Designing a minibinder against a DUF3509 domain-containing protein

A phenylalanine in a proline-rich loop is the most distinctive residue of this site on the DUF3509 domain-containing protein from Pseudomonadaceae. The site also takes in the target's N-terminal stretch and the start of a helix that presents a leucine beside an arginine.

Target sequence: MTTPITRNTAMRLASEAFVPYGCKVRSHEADDSFSLTVHDLQGQVVLSIENIQSTQYANPLRLAGVIGQARADLQRQGRNLDPWAMPFIPDPEVLPEAPPVY

Starting design, a helical minibinder of 84 residues: SDYEEMERYMQELVAAILRRFKVKTWEELMDAFDKYRDEMVELFDEMGEPLTAQDVDNLRRMLERMSPAQRERFFRGAQEIARQ

Predicted structure:
């Protein structure tokens, strides 16, 4: 019953998880993995995670764990991050902005 | 969509918790994570989903961050699955 998150979805989720820092994600088609780097406001790399494989990103619980640990590592460096949560259920009080045909 | 698939995956896990531990409310679900964490690991392994205790902790955190409206919709879906 494993429900895979696609690599592209995982990359999108990871790229949004480190505001206000910049985050770049890079896919690796040959082994179905991706890497990410987090940069400070001066462009210095402050965190790098390579080779995030499908065994890590395809399960939403594990992806949340990878991102959460990365955030905790940055916070231990004294860095302030905006609040973030794994976004998997839309708020039911917010209607879809438009039907797909808009 | 990917989010609907993620929601269904999590609802199936929670539905198993509801059946196994006779959980009827959201509060009882949160209490179950406290009381039965290791038993949940065994339950999921029996289901063919070999999750770790850390994965169970991550599931709990994701659920705790839901708004009250999200919780109600999610929990109702998990209950429907549990009745099947």
């Amino acid at each position: 019953m494993t429900t895979p998150i696609t690599r592209n979805t995982a990359m999108r989720l990871a790229s949004e998880a480190f505001v206000p820092y910049g985050c770049k994600v890079r896919s690796h088609e040959a082994d179905d993995s991706f890497s990410l780097t987090v940069h400070d406001l001066q462009g210095q790399v402050v965190l790098s995670i390579e080779n995030i494989q499908s065994t890590q990103y395809a399960n939403p619980l594990r992806l949340a764990g990878v991102i959460g640990q990365a955030r905790a590592d940055l916070q231990r460096q004294g860095r302030n991050l905006d609040p973030w949560a794994m976004p998997f259920i839309p708020d039911p009080e917010v209607l879809p902005e438009a039907p797909p045909v808009y | 969509s990917d989010y609907e698939e993620m929601e269904r995956y999590m609802q199936e896990l929670v539905a198993a918790i509801l059946r196994r531990f006779k959980v009827k409310t959201w509060e009882e679900l949160m209490d179950a994570f406290d009381k039965y964490r290791d038993e949940m690991v065994e339950l999921f392994d029996e289901m063919g989903e070999p999750l770790t205790a850390q994965d169970v902790d991550n599931l709990r955190r994701m659920l705790e961050r839901m708004s009250p409206a999200q919780r109600e919709r999610f929990f109702r879906g998990a209950q429907e699955i549990a009745r099947q």

Every structure here is a model, and each effect on binding comes from a calculation rather than an experiment.

1. What happens when binder Tyr9 is changed to Lys? Computed binding goes down sharply. From helix 1, the tyrosine lies against target Met1, Thr2, Thr3, Asn59 and Pro60 and hydrogen-bonds to Asn59. The lysine candidate cannot be placed reliably on the target, probably because a flexible, charged chain is a poor substitute for a broad ring. Tyr9 stays.

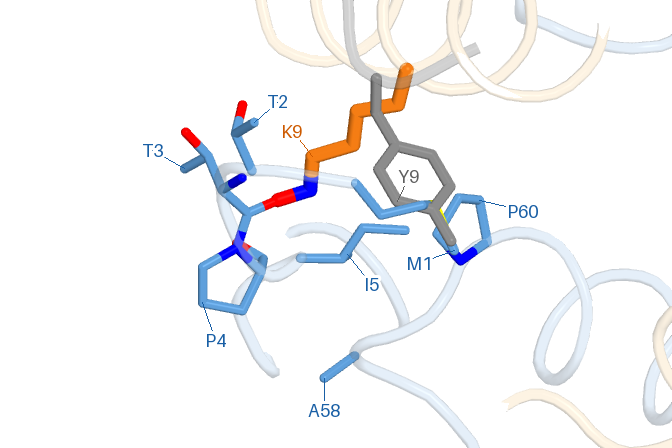
Binder Tyr9 to Lys, with the old side chain gray, the new one orange and target residues, including Met1, Thr3 and Pro60, blue. In every panel, a dashed line is a polar contact in that particular model; a bond that most other predictions lack is treated as absent in the text.

2. How does Glu49 to Gln, in the binder loop after helix 2, affect the interaction? It is predicted to improve binding. Glutamate hydrogen-bonds to target Thr2, whereas glutamine rests against target Met1 and bonds to its backbone, perhaps because an amide can donate a hydrogen bond as well as accept one. Binder Tyr9 also gains contact with target Pro4, and binder Arg65 bonds to the backbone of target Trp84. This candidate becomes the best design so far.

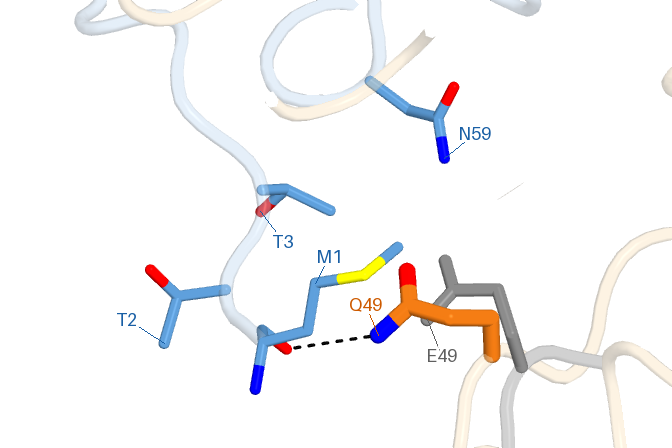
Binder Glu49 to Gln, with target Met1, Thr2, Thr3 and Asn59.

3. What follows from Arg65 to Ala in binder helix 3? Computed binding stays about the same. Alanine gives up the bond to target Trp84 and only grazes target Ala85, and a hydrogen bond from binder Tyr3 to target Arg12 also disappears. These contacts seem to add little, and the replacement is not adopted here.

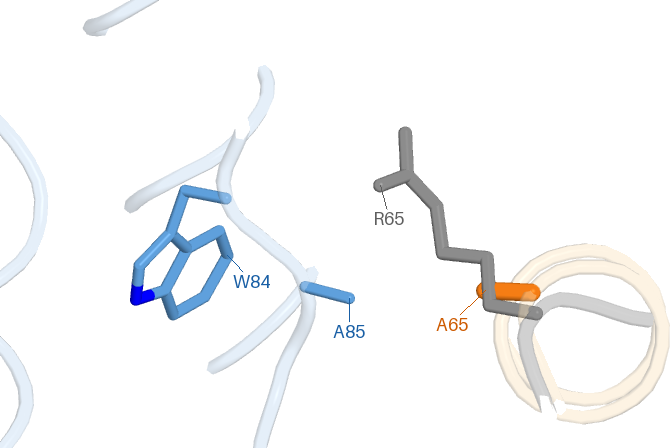
Binder Arg65 to Ala, with target Trp84 and Ala85.

4. What does Ser67 to Arg do in the binder loop before helix 4? The modelled interaction is essentially unchanged. A hydrogen bond to target Asp91 gives way to contact with target Glu97, while binder Met66 and Phe74 lose touch with target Ile89 and Phe88, respectively. Arginine should suit this acidic tail, but the gains and losses may cancel. The best design so far keeps serine.

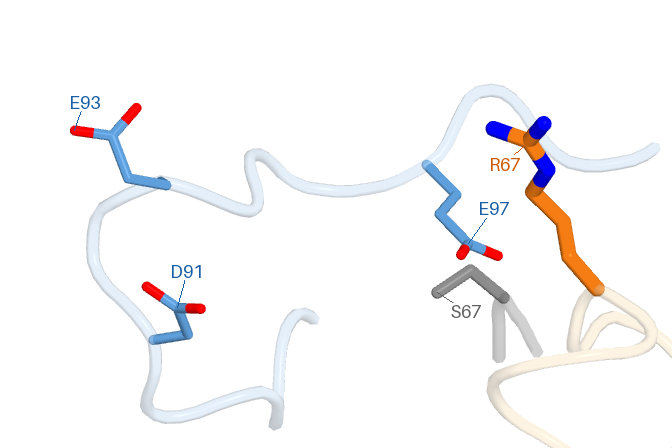
Binder Ser67 to Arg, with target Asp91, Glu93 and Glu97.

5. How does the binder fare with Tyr3 to Phe, Glu5 to Phe, Met6 to Phe and Ala69 to Glu together? It is predicted to bind far worse, and no dependable arrangement of the complex emerges. Beforehand, binder Met6 nestles among target Ile5, Leu13, Pro60 and Phe88, and binder Tyr3 meets target Pro87 and Phe88 while bonding to Arg12. Binder Glu5 and Ala69 make little or no contact. A rigid ring may not fit where methionine does, but no single replacement can be blamed, and all are dropped.

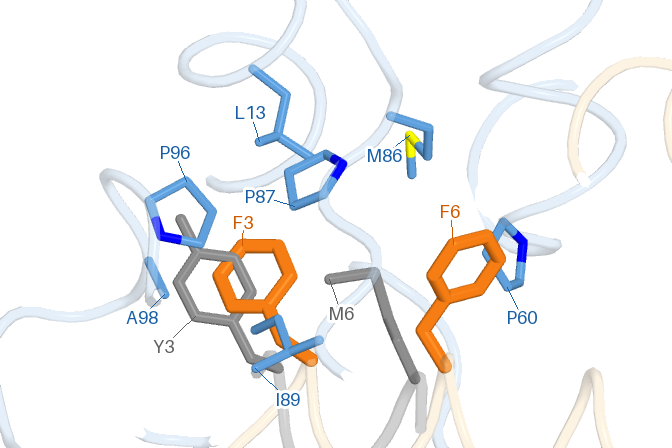
Binder Met6 to Phe and Tyr3 to Phe, with target residues including Leu13, Pro60 and Pro87.

6. What is the effect of binder Glu5 to Ala alone? Computed binding holds roughly level. Either side chain only brushes target Pro4, so removing the charge from this spot on helix 1 appears to matter little. The best design so far is unchanged.

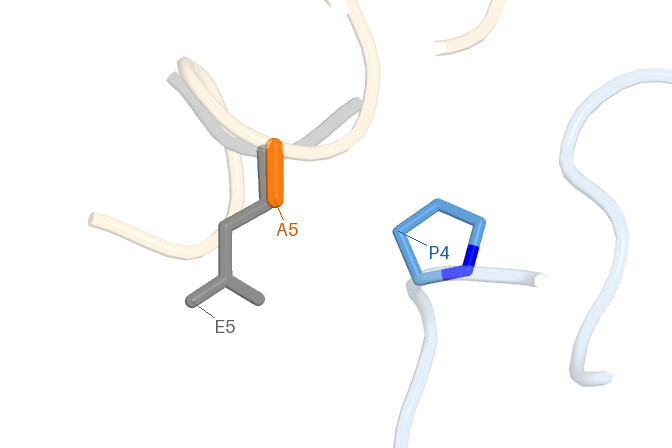
Binder Glu5 to Ala, with target Pro4.

7. What if the binder combines Glu5 to Ala, Arg37 to Lys, Arg65 to Ala and Ser67 to Arg? The modelled interaction gets stronger. The new side chains hardly engage the target: Lys37 in helix 2 has no lasting contact, while Ala5 skims target Pro4, Ala65 target Ala85, and Arg67 target Asp91 and Leu95. Elsewhere, binder Tyr3 gains contact with target Ile89 and Pro90, and binder Glu7 forms a backbone-to-backbone hydrogen bond with target Phe88. A closer fit to that loop may explain the gain. Three of these replacements are neutral alone and the other is untested alone, so the credit belongs to the set, which is carried forward.

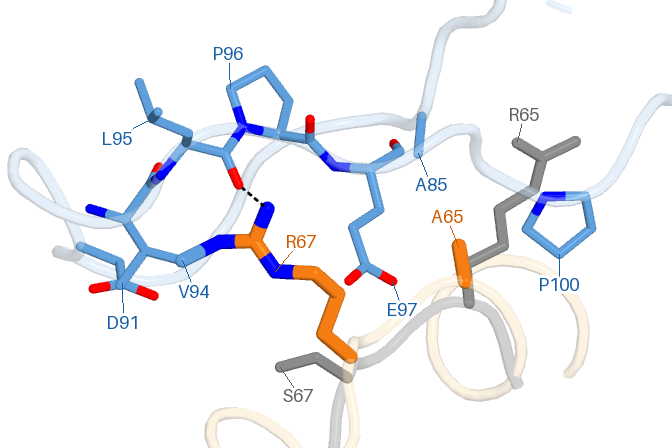
Binder Ser67 to Arg and Arg65 to Ala, with target residues including Ala85, Asp91 and Leu95.

8. What comes of Asp55 to Trp in binder helix 3? It is predicted to impair binding severely. Aspartate sits against target Leu61 and Arg62 and forms a salt bridge with the arginine. With tryptophan, the model finds no trustworthy placement, plausibly because the charge pair is gone and a bulky ring needs room. Asp55 is retained.

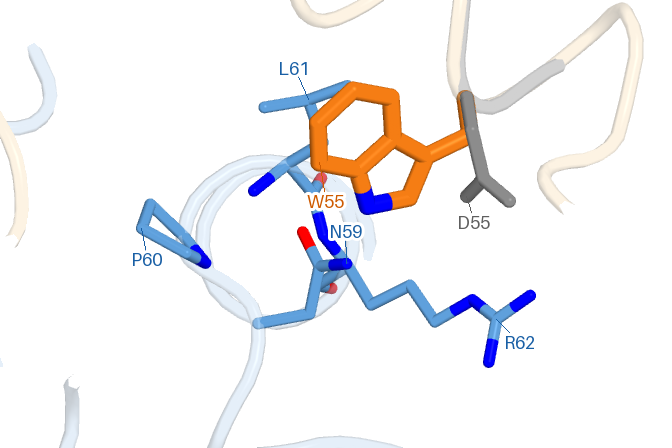
Binder Asp55 to Trp, laid onto the earlier design's pose, with target Asn59, Pro60, Leu61 and Arg62.

9. How do Gln54 to Gly and Glu72 to Lys, in binder helices 3 and 4, play out? Computed binding goes up. Neither position touches the target consistently before or after, so the contacts do not explain the result. Both replacements enter the best design so far.

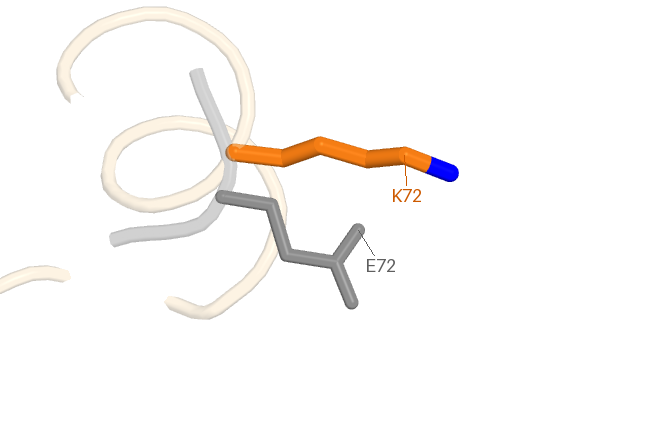
Binder Glu72 to Lys, with no target residue near enough to be drawn.

10. What does binder Ala5 to Tyr bring? The candidate is predicted to bind worse. Tyrosine makes fuller contact with target Pro4, but binder Tyr9 loses that same proline, binder Met6 loses target Leu13, and binder Met62 loses target Pro60. A large ring at the rim seems to unsettle more central packing, and Ala5 remains.

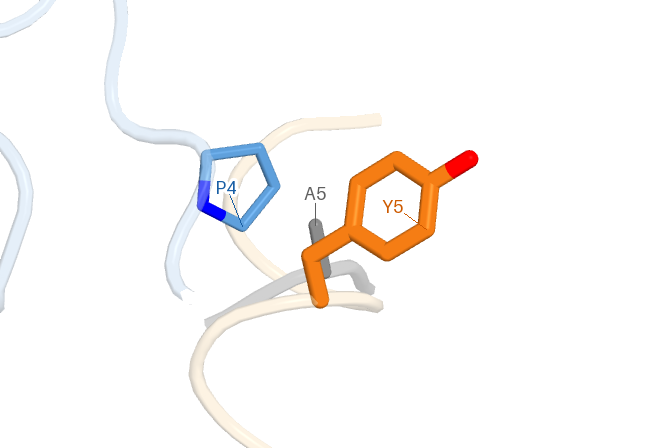
Binder Ala5 to Tyr, with target Pro4.

11. Where do Glu7 to Ile, Asn58 to Phe, Gln70 to Met and Arg73 to Pro leave the binder? The modelled interaction gets much weaker. Ile7 touches target Phe88 and Ile89 but lacks the backbone bond to Phe88. Phe58 meets target Ala64 instead of bonding to the backbone of Leu61, and Met70 shifts from target Ile89 to Pro90. Pro73 loses a faint contact with that loop and may distort helix 4, while binder Gln49 loses its bond to target Met1. Trading hydrogen bonds for nonpolar contact may be costly, but the causes cannot be separated. None of this is kept.

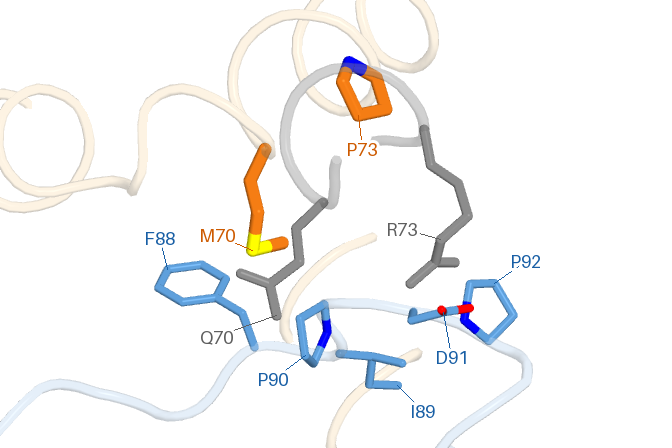
Binder Gln70 to Met and Arg73 to Pro, with target Phe88 through Pro92.

12. What results from Tyr3 to Glu, Ala5 to Glu, Tyr9 to Phe and Arg67 to Ser in the binder? Computed binding falls steeply. Tyr3 covers target Pro87 through Pro90, a stretch that Glu3 scarcely reaches. Phe9 preserves the ring contacts but has no hydroxyl to bond to target Asn59. Ser67 gives up the salt bridge that Arg67 makes with target Asp91 in the best design so far, and position 5 stays marginal. Any of these losses could contribute, and the candidate is set aside.

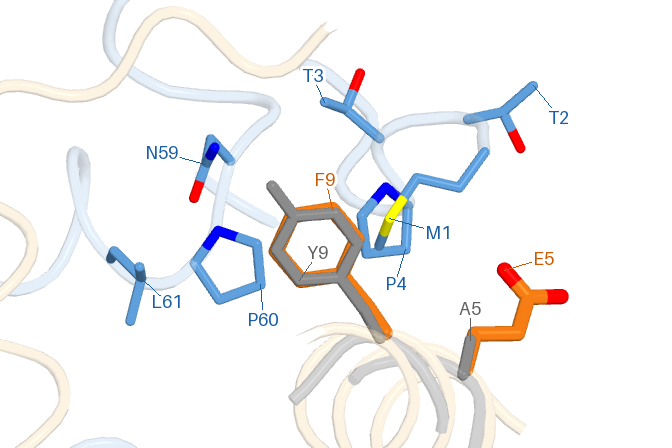
Binder Tyr9 to Phe and Ala5 to Glu, with target residues including Met1, Pro4, Asn59 and Pro60.

13. How does the binder respond to Ala16 to Gly and Thr52 to Ser? It is predicted to bind about as well as before. Position 16 in helix 1 and position 52 in a loop make no steady contact with the target in either form, which fits the outcome. Neither replacement is taken up.

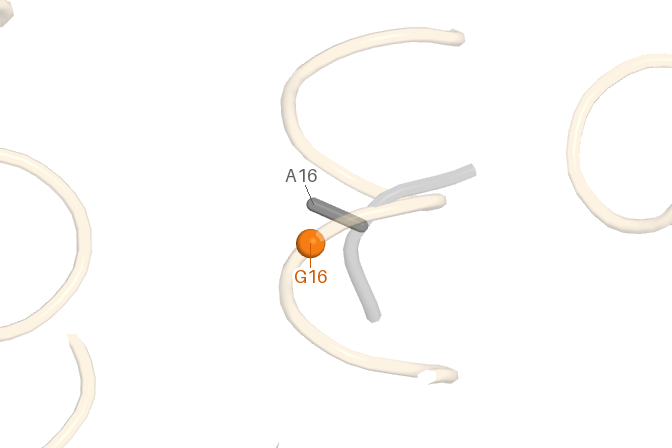
Binder Ala16 to Gly, with no target residue near enough to be drawn.

14. What about Leu51 to Val, Met62 to Arg, Arg67 to Lys and Ala69 to Arg in the binder? Together they are predicted to impair binding greatly. Met62 in helix 3 fills a nonpolar patch formed by target Pro60, Leu61, Ala64, Met86 and Phe88. Arginine there leaves Pro60, Leu61 and Ala64 behind and bonds to the backbone of Met86. Binder Val51 touches target Leu61, but binder Lys67 loses the bridge to target Asp91, and binder Arg69 makes no lasting contact. Charge in the nonpolar patch is a likely cause, though it is not tested alone. The set is discarded.

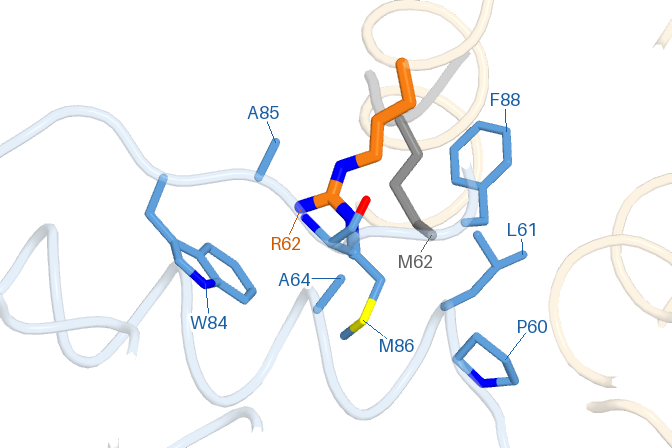
Binder Met62 to Arg, with target residues including Pro60, Leu61, Met86 and Phe88.

15. What happens with binder Tyr3 to His and Arg67 to Lys? The modelled interaction gets weaker. Here lysine keeps the salt bridge with target Asp91, while histidine holds target Phe88 and Ile89 but misses Pro87 and Pro90. The smaller ring is therefore the likelier cause, although the two replacements come together. Both are left out.

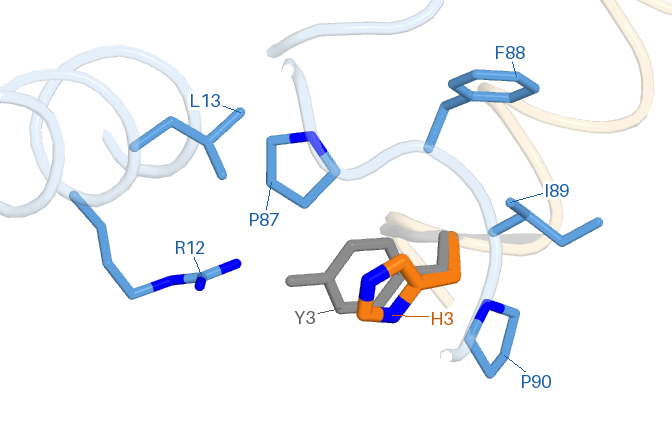
Binder Tyr3 to His, with target Arg12, Leu13 and Pro87 through Pro90.

16. How do binder Asp55 to Met and Phe74 to Gln turn out? The candidate is predicted to bind much worse. Methionine still touches target Leu61 and Arg62 but cannot form the salt bridge. In helix 4, glutamine meets target Ile89 where phenylalanine lay against Phe88, and binder Tyr3 also loses both of those residues. As with the tryptophan candidate, the missing charge at position 55 may matter, though lost aromatic packing could too. Neither replacement is kept.

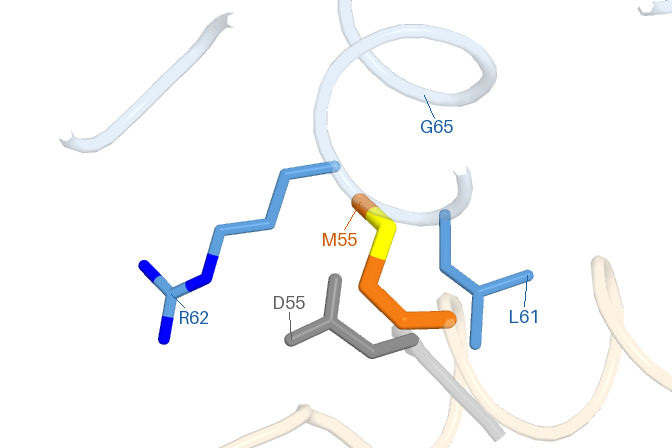
Binder Asp55 to Met, with target Leu61, Arg62 and Gly65.

The best design overall is candidate 9, which is predicted to bind far better than the start and has a confidently modelled interface. It carries Glu5 to Ala, Arg37 to Lys, Glu49 to Gln, Gln54 to Gly, Arg65 to Ala, Ser67 to Arg and Glu72 to Lys.

Final sequence: SDYEAMERYMQELVAAILRRFKVKTWEELMDAFDKYKDEMVELFDEMGQPLTAGDVDNLRRMLEAMRPAQRKRFFRGAQEIARQ

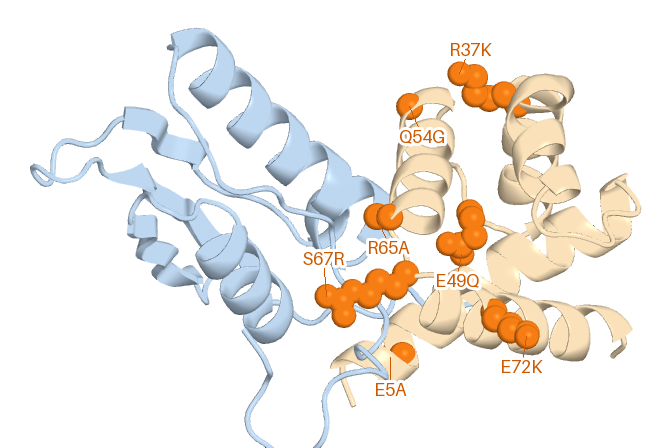
The final complex, with the target pale blue, the binder pale orange and side chains that differ from the start as orange spheres.

The predictions favor a binder that covers target Phe88, Pro60 and Leu61 with nonpolar side chains, notably flexible Met6 and Met62, supported by Met10, Leu59, Met66 and Phe74. They also favor tyrosines at binder position 3, along the target's proline-rich loop, and position 9, between the target's N-terminus and Asn59.

Around this core, the preferred polar groups are an acid at binder position 55 facing target Arg62 and a neutral amide at position 49 beside target Met1. The favored model also has hydrogen bonds from binder Glu7 and Asn58 to the target backbone and a positive charge at position 67 near target Asp91, although their separate value is uncertain.

The predictions argue against lysine at binder position 9, tryptophan at 55 and tyrosine at 5. On the weaker evidence of combined replacements, they also argue against a charge at 62 or a smaller side chain at 3. Added contact at the rim is best avoided when it costs packing at the centre.